A nanobody against a Lokiarchaeota GTP-binding protein

An aspartate stood out at this site, a negative charge on a helical stretch otherwise rich in phenylalanine and methionine. It belonged to the target, a GTP-binding protein from a Candidatus Lokiarchaeota archaeon, and the binder was a nanobody. All structures and binding outcomes described here were computed, not measured.

Target sequence: MEVETAVKTKKVSFIGTSGVGKTTLIKMLTNNVIPTEHQPTIALDFQNINFKDLQISMWELGGQEQFQFMWDDFIKGSSLICVVSDSTEKNVLETKKIISKYNNKRNQMIAIANKQDNKNKTLSPKEIQKSLGIETIGMVAIEKSNRRILLNLLEEKMRSL

Starting nanobody: QVQLQESGGGLVQPGGSLRLSCAASGSVSSVDAYGWYRQPPGKQREWVATITNKGNAAYADSVKGRFAISRDNAKNTVYLQMNDLKPEDTAVYYCNAQSIYGQSWGQGTQVTVSS

In silico complex, binder last:
């Protein structure tokens, strides 16, 4: 018999322009829970996973410019906002503009410097953090260790709130 | 939990119009966004439109300019106005409600565009 359902639900929003790898990151974190993996363009998608004593509601916000005006509506109530970059110099500059617009001090924001396996075209996570002015973690898509590392970080950030 | 019931589907000629309704009941205050999805024959379900609690709306490229999503907060009802319908719009249309606790789906309403 169920006695209590005190599972805490925490919302994580993933923002960033098209092509930075938001969908791939969420697929990695949810381990095949994403129901519309191959949908090309959506304004919003989400998945729930359980990690430790948290239910993590992951919201992927559409990266196309036509959807970005809705981000304020969808990031409301997020415990954490993850801004994803493909780590190229051009995209880091574009990501800096996103941070200046949506970093409103009511939400905790970190950057995910994705695609770090492409050393010839990417800035290091340290360089990106210096440019963006927010905590930045480097990611290489598809490596198994990245899932647990990122989940532990997300849990740590959401629990400190 | 939110319960969703679609209505307004049917058979229409190319170039015609239909208005779909989605009546929401239950825990509607927890919903952050409503949407419409459709499943064409033999294809996977695809996103059509989303509307937020503040009334901001977004559309798939294939329906932009022809479809309009709206909501009536007093009736807890979401609408999809579909104009200039084409045979490619033939599908089962599903209403969706999204919150941090999960999604709710309606049972769907059939739209058939045929001459």
């Amino acid at each position: 018999m169920e006695v209590e359902t005190a599972v805490k639900t925490k919302k994580v929003s993933f923002i960033g322009t098209s092509g930075v790898g938001k969908t791939t990151l969420i697929k990695m974190l949810t381990n095949n829970v994403i129901p519309t993996e191959h949908q090309p363009t959506i304004a919003l998608d989400f998945q729930n996973i359980n990690f430790k004593d948290l239910q993590i509601s992951m919201w992927e916000l559409g990266g196309q410019e036509q959807f970005q005006f809705m981000w304020d509506d969808f990031i409301k109530g997020s415990s954490l906002i993850c801004v994803v970059s493909d780590s190229t110099e051009k995209n880091v500059l574009e990501t800096k503009k996103i941070i200046s617009k949506y970093n409103n001090k009511r939400n905790q924001m970190i950057a995910i410097a994705n695609k770090q396996d492409n050393k010839n075209k990417t800035l290091s996570p340290k360089e990106i953090q210096k440019s963006l002015g927010i905590e930045t973690i480097g990611m290489v898509a598809i490596e198994k260790s990245n899932r647990r590392i990122l989940l532990n970080l997300l849990e740590e950030k959401m629990r400190s709130l | 939990q939110v319960q969703l019931q679609e209505s307004g589907g049917g058979l229409v000629q190319p170039g015609g119009s239909l208005r779909l309704s989605c009546a929401a009941s239950g825990s509607v205050s927890s919903v952050d966004a409503y949407g419409w999805y459709r499943q064409p024959p033999g294809k996977q379900r695809e996103w059509v439109a989303t509307i937020t609690n503040k009334g901001n709306a977004a559309y798939a490229d294939s329906v932009k300019g022809r479809f309009a999503i709206s909501r009536d907060n007093a009736k807890n009802t979401v609408y999809l106005q579909m104009n200039d319908l084409k045979p490619e719009d033939t599908a089962v249309y599903y209403c969706n409600a999204q919150s941090i606790y999960g999604q709710s789906w309606g049972q769907g309403t059939q739209v058939t565009v045929s001459s």

Numbering runs sequentially along each chain, without an antibody scheme. The aspartate was the target's D73, approached by T52, K54 and N56 of the binder's CDR2 loop. Nearby, the binder's W47 and A58 lay against the target's F67, while CDR3 reached across strands bearing the target's L44, F46 and W59.

The first variant combined T52S in CDR2 with S99T in CDR3, and its predicted affinity was lower than the starting design's. The binder's T52 had hydrogen-bonded to the target's D73 and packed against M70 and F74, while S99 had only grazed F46 and W59. Serine keeps the hydroxyl but gives up a methyl group. The variant could not be placed reliably, so neither replacement could be blamed alone.

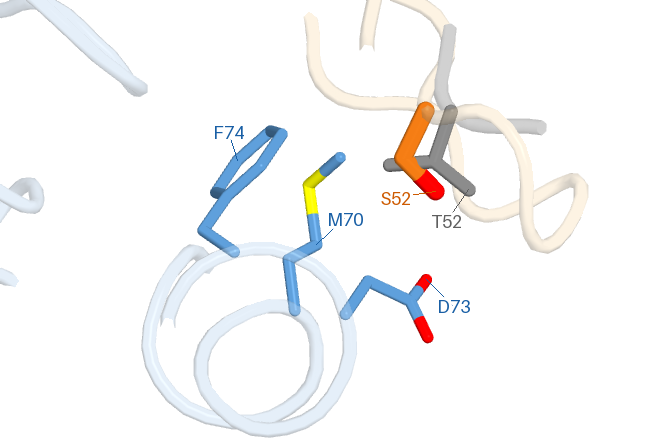
T52S overlaid on the earlier pose near target M70, D73 and F74, with the old side chain gray, the new one orange and target residues blue. Each close-up shows one of several predicted models, with close polar atoms joined by dashes; the discussion ignores those that don't recur across predictions.

T52G with Q98R also came out behind in the prediction. Glycine removed the hydroxyl that had bonded to the target's D73, and arginine put a charge where the binder's Q98 had rested on the hydrophobic L44 and F46. Either could have hurt, but no dependable pose emerged.

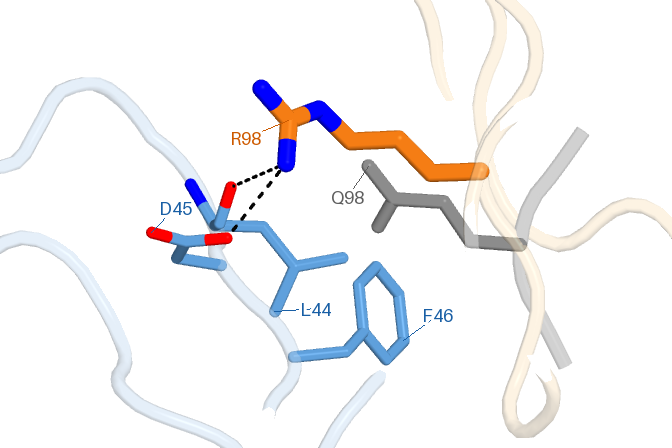
Q98R beside target L44, D45 and F46.

G102W, in CDR3, was predicted to impair binding. The glycine had only brushed the target's F46 and N48. The new binding mode was uncertain; perhaps the loop had no room for tryptophan, or relied on glycine's flexibility.

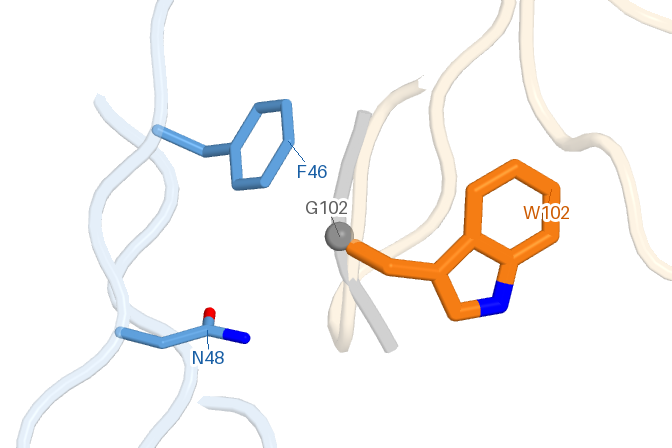
G102W overlaid on the earlier pose, with target F46 and N48.

Together, T52V, A57L and S99A were computed to be unfavorable. Valine has threonine's shape but cannot hydrogen-bond to the target's D73, and the other replacements altered binder residues at the fringe of the interface. Without a trustworthy pose, the missing hydroxyl was only one possible cause.

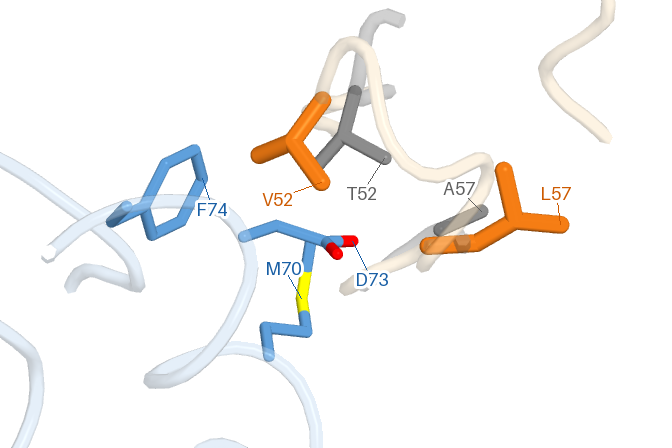
T52V and A57L overlaid on the earlier pose, with target M70, D73 and F74.

With S99K, predicted affinity was lower, and the starting design remained the running best. A long, charged side chain replaced a small one at the edge of the target's F46 and W59. It may have fitted poorly there, though the model settled on no clear arrangement.

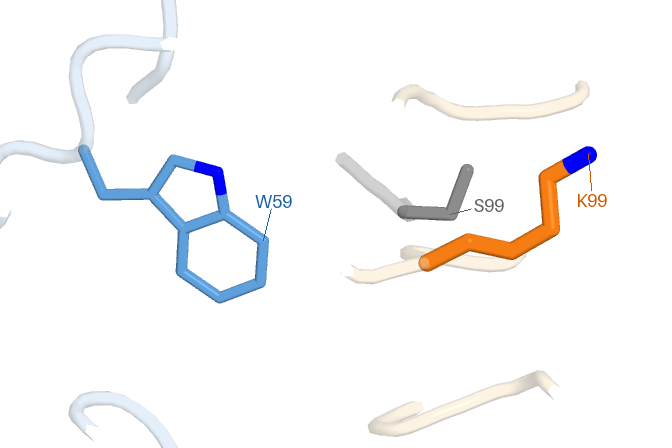
S99K near target W59.

N56K, in CDR2, came out far ahead in the prediction and became the running best. The asparagine had packed on the target's F69 and hydrogen-bonded to D73. Lysine formed a salt bridge with D73, hydrogen-bonded to the backbone of F69, and lay along F69, M70 and D73. Its build probably suited this mixed surface, with a hydrocarbon stem for the nonpolar residues and a positive tip for the aspartate.

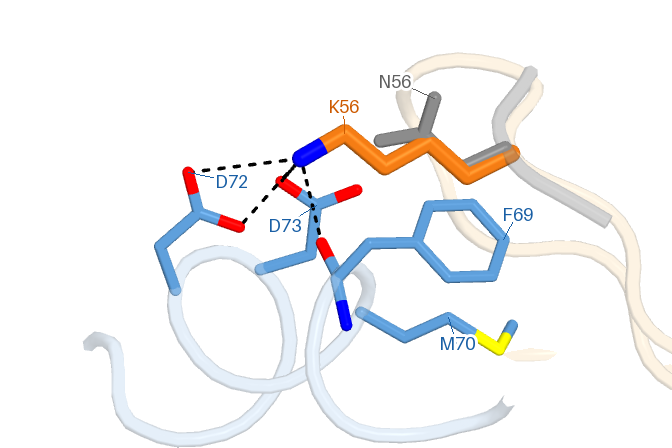
N56K among target F69, M70, D72 and D73.

Q103R, in CDR3, was predicted to impair binding relative to the new running best. The glutamine had packed on the target's F46. Arginine instead made a salt bridge with D45 and a hydrogen bond to the backbone of L44, while the binder's Y101 lost its contact with the target's T9. The new polar bonds apparently did not make up for the lost packing.

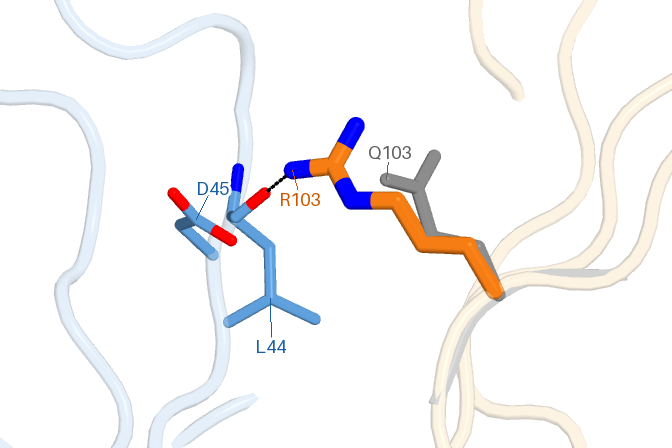
Q103R with target L44 and D45, the old binder overlaid on the new pose.

The combination of D32Y, K56R and Y101F was computed to be strongly unfavorable. It added bulk where the binder's D32 met the target's W59, exchanged the lysine at D73 for a broader cation, and removed the hydroxyl from the ring beside T9. No credible pose was found. Keeping a positive charge at binder position 56 did not protect this variant, but arginine was not tested there alone.

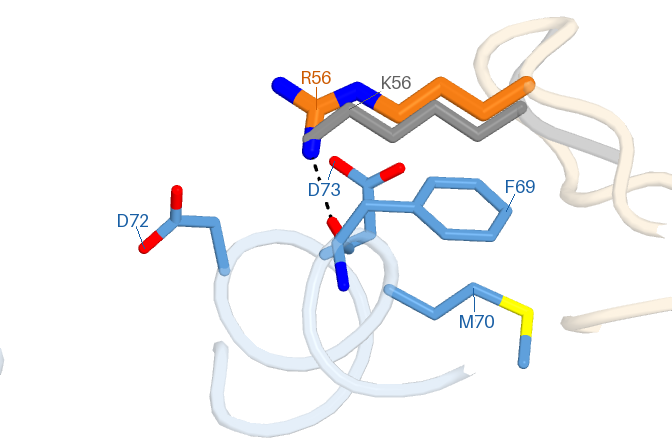
K56R among target F69, M70, D72 and D73.

Predicted affinity was much lower with I100V, Y101W and G102L. The binder's I100 had packed on the target's T9, K11 and W59, with a backbone hydrogen bond to S57. Shortening it while enlarging the next two residues may have disturbed how CDR3 met the strands, though the resulting geometry was unresolved.

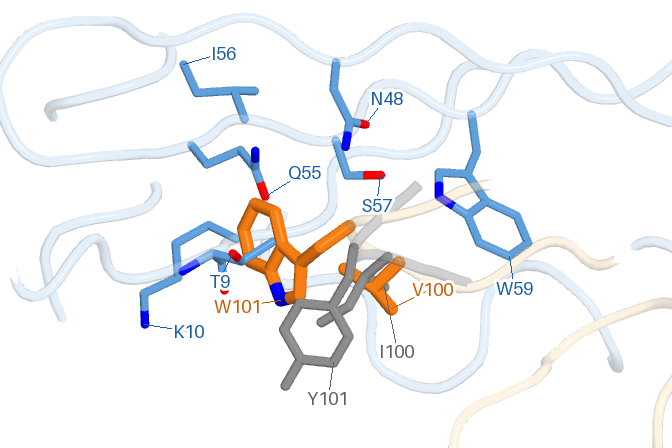
I100V and Y101W overlaid on the earlier pose, with target T9, K10, N48, Q55, I56, S57 and W59.

A57V, in CDR2, fell far behind in the prediction. Alanine had lightly touched the target's F69 and M70; valine grazed only F69, and the binder's Q98 lost its packing on the target's L44. These small changes hardly explained so large an effect. A bigger side chain may have shifted the loop, which would also fit the earlier variant containing A57L.

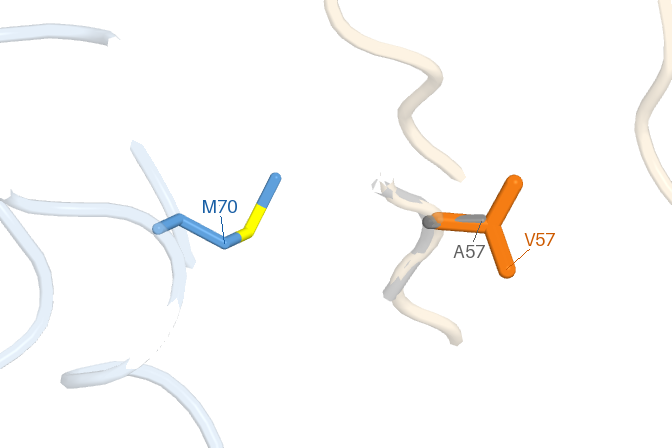
A57V near target M70.

T52S paired with G102S was predicted to improve binding, and both were carried forward. The binder's S52 kept the hydrogen bond to the target's D73 and the packing on F74, but no longer packed on M70. S102 merely skimmed F46. The contacts offered no clear reason for the gain, and neither replacement could claim it alone. T52S had earlier been part of an unfavorable pair, so its partner or the presence of K56 may have mattered.

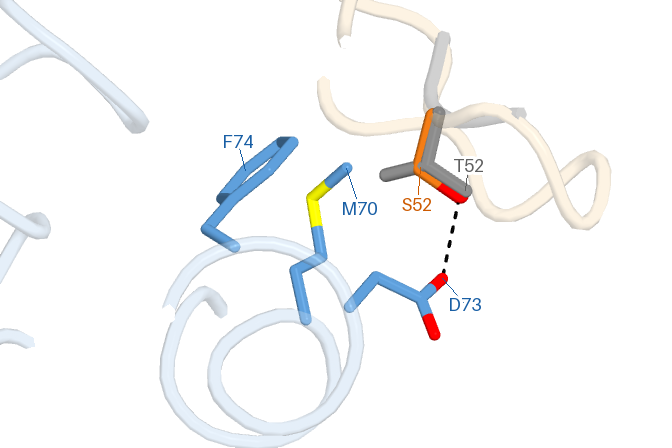
T52S beside target M70, D73 and F74.

Adding S30R, S99T and Q103R gave a higher predicted affinity, and this variant became the running best. R30, in CDR1, made no lasting contact with the target, and T99 stayed at the margin of F46 and W59. R103 again bonded to the target's D45 and the L44 backbone, but this time also packed on F46. The binder's I100 lost its packing on W59. Keeping F46 may explain the contrast with Q103R alone, although the accompanying replacements and the changed background left the credit uncertain.

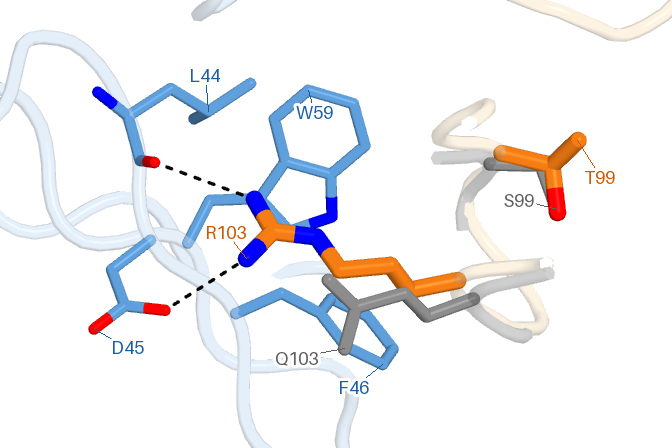
Q103R and S99T with target L44, D45, F46 and W59.

A33V, in CDR1, was predicted to impair binding severely. The alanine had packed against the target's F74, and the valine variant had no convincing pose. The space there was probably too tight for extra methyl groups.

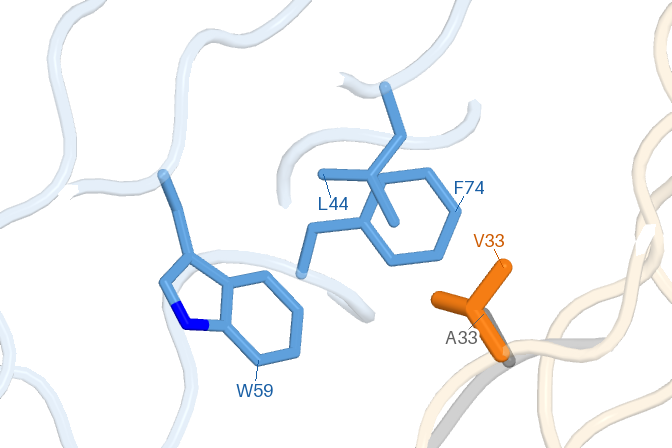
A33V overlaid on the earlier pose, with target L44, W59 and F74.

R103L came out far behind in the prediction. Leucine still packed on the target's F46, but lost the salt bridge to D45 and the hydrogen bond to the L44 backbone. In this background, hydrophobic contact alone seemed insufficient.

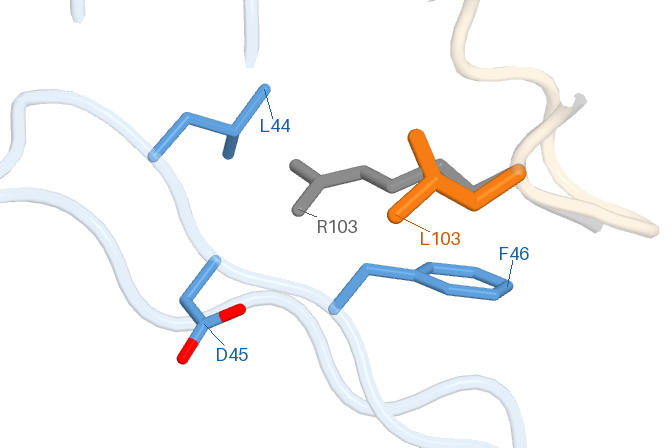
R103L beside target L44, D45 and F46.

For R103F, predicted affinity was also much lower. A phenyl ring could in principle stack on the target's F46, but cannot replace arginine's polar bonds. No pose was reliable enough to confirm that explanation, though it agreed with the leucine result.

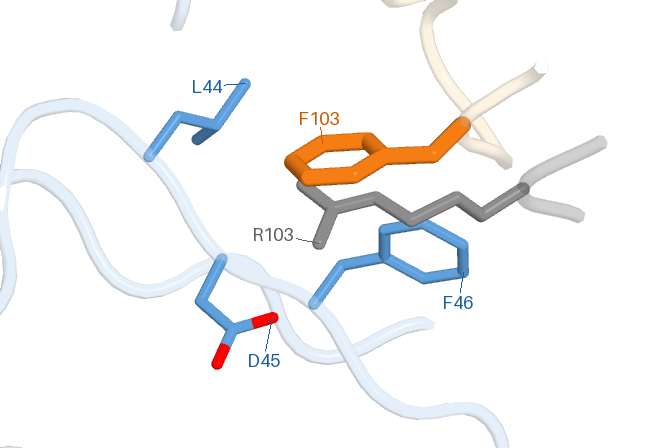
R103F beside target L44, D45 and F46.

The best design overall carried S30R, T52S, N56K, S99T, G102S and Q103R. It came out far ahead of the start in the prediction, with a confidently modelled interface.

Final nanobody: QVQLQESGGGLVQPGGSLRLSCAASGSVSRVDAYGWYRQPPGKQREWVATISNKGKAAYADSVKGRFAISRDNAKNTVYLQMNDLKPEDTAVYYCNAQTIYSRSWGQGTQVTVSS

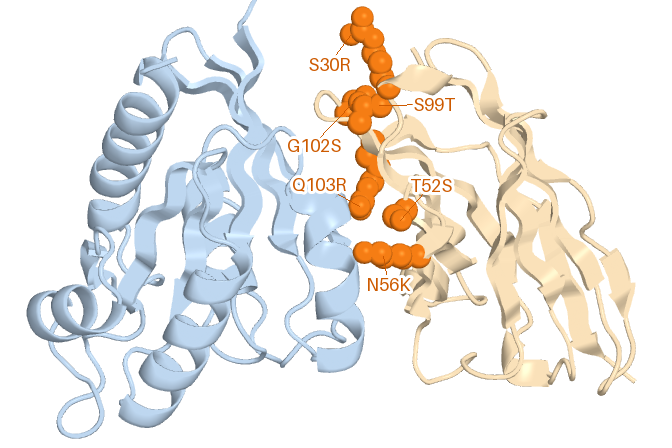
The final complex, with the target pale blue, the binder pale orange and side chains differing from the start as orange spheres.

The predictions favored a binder that met both of the site's aspartates while covering the hydrophobic residues around them. At the target's D73, they favored lysine at binder position 56, the clearest single gain, supported by a small hydroxyl side chain at 52. At D45, they favored arginine at 103 in a setting where it also packed on F46. The binder's W47 and A58 covered the target's F67, Q98 lay on L44, F46 and W59, and I100 and Y101 held the strands through packing and backbone hydrogen bonds, though none of these was replaced alone. The changes to avoid, by prediction, were enlarging the alanines at binder positions 33 and 57, lysine at 99, tryptophan at 102, and a purely hydrophobic side chain at 103.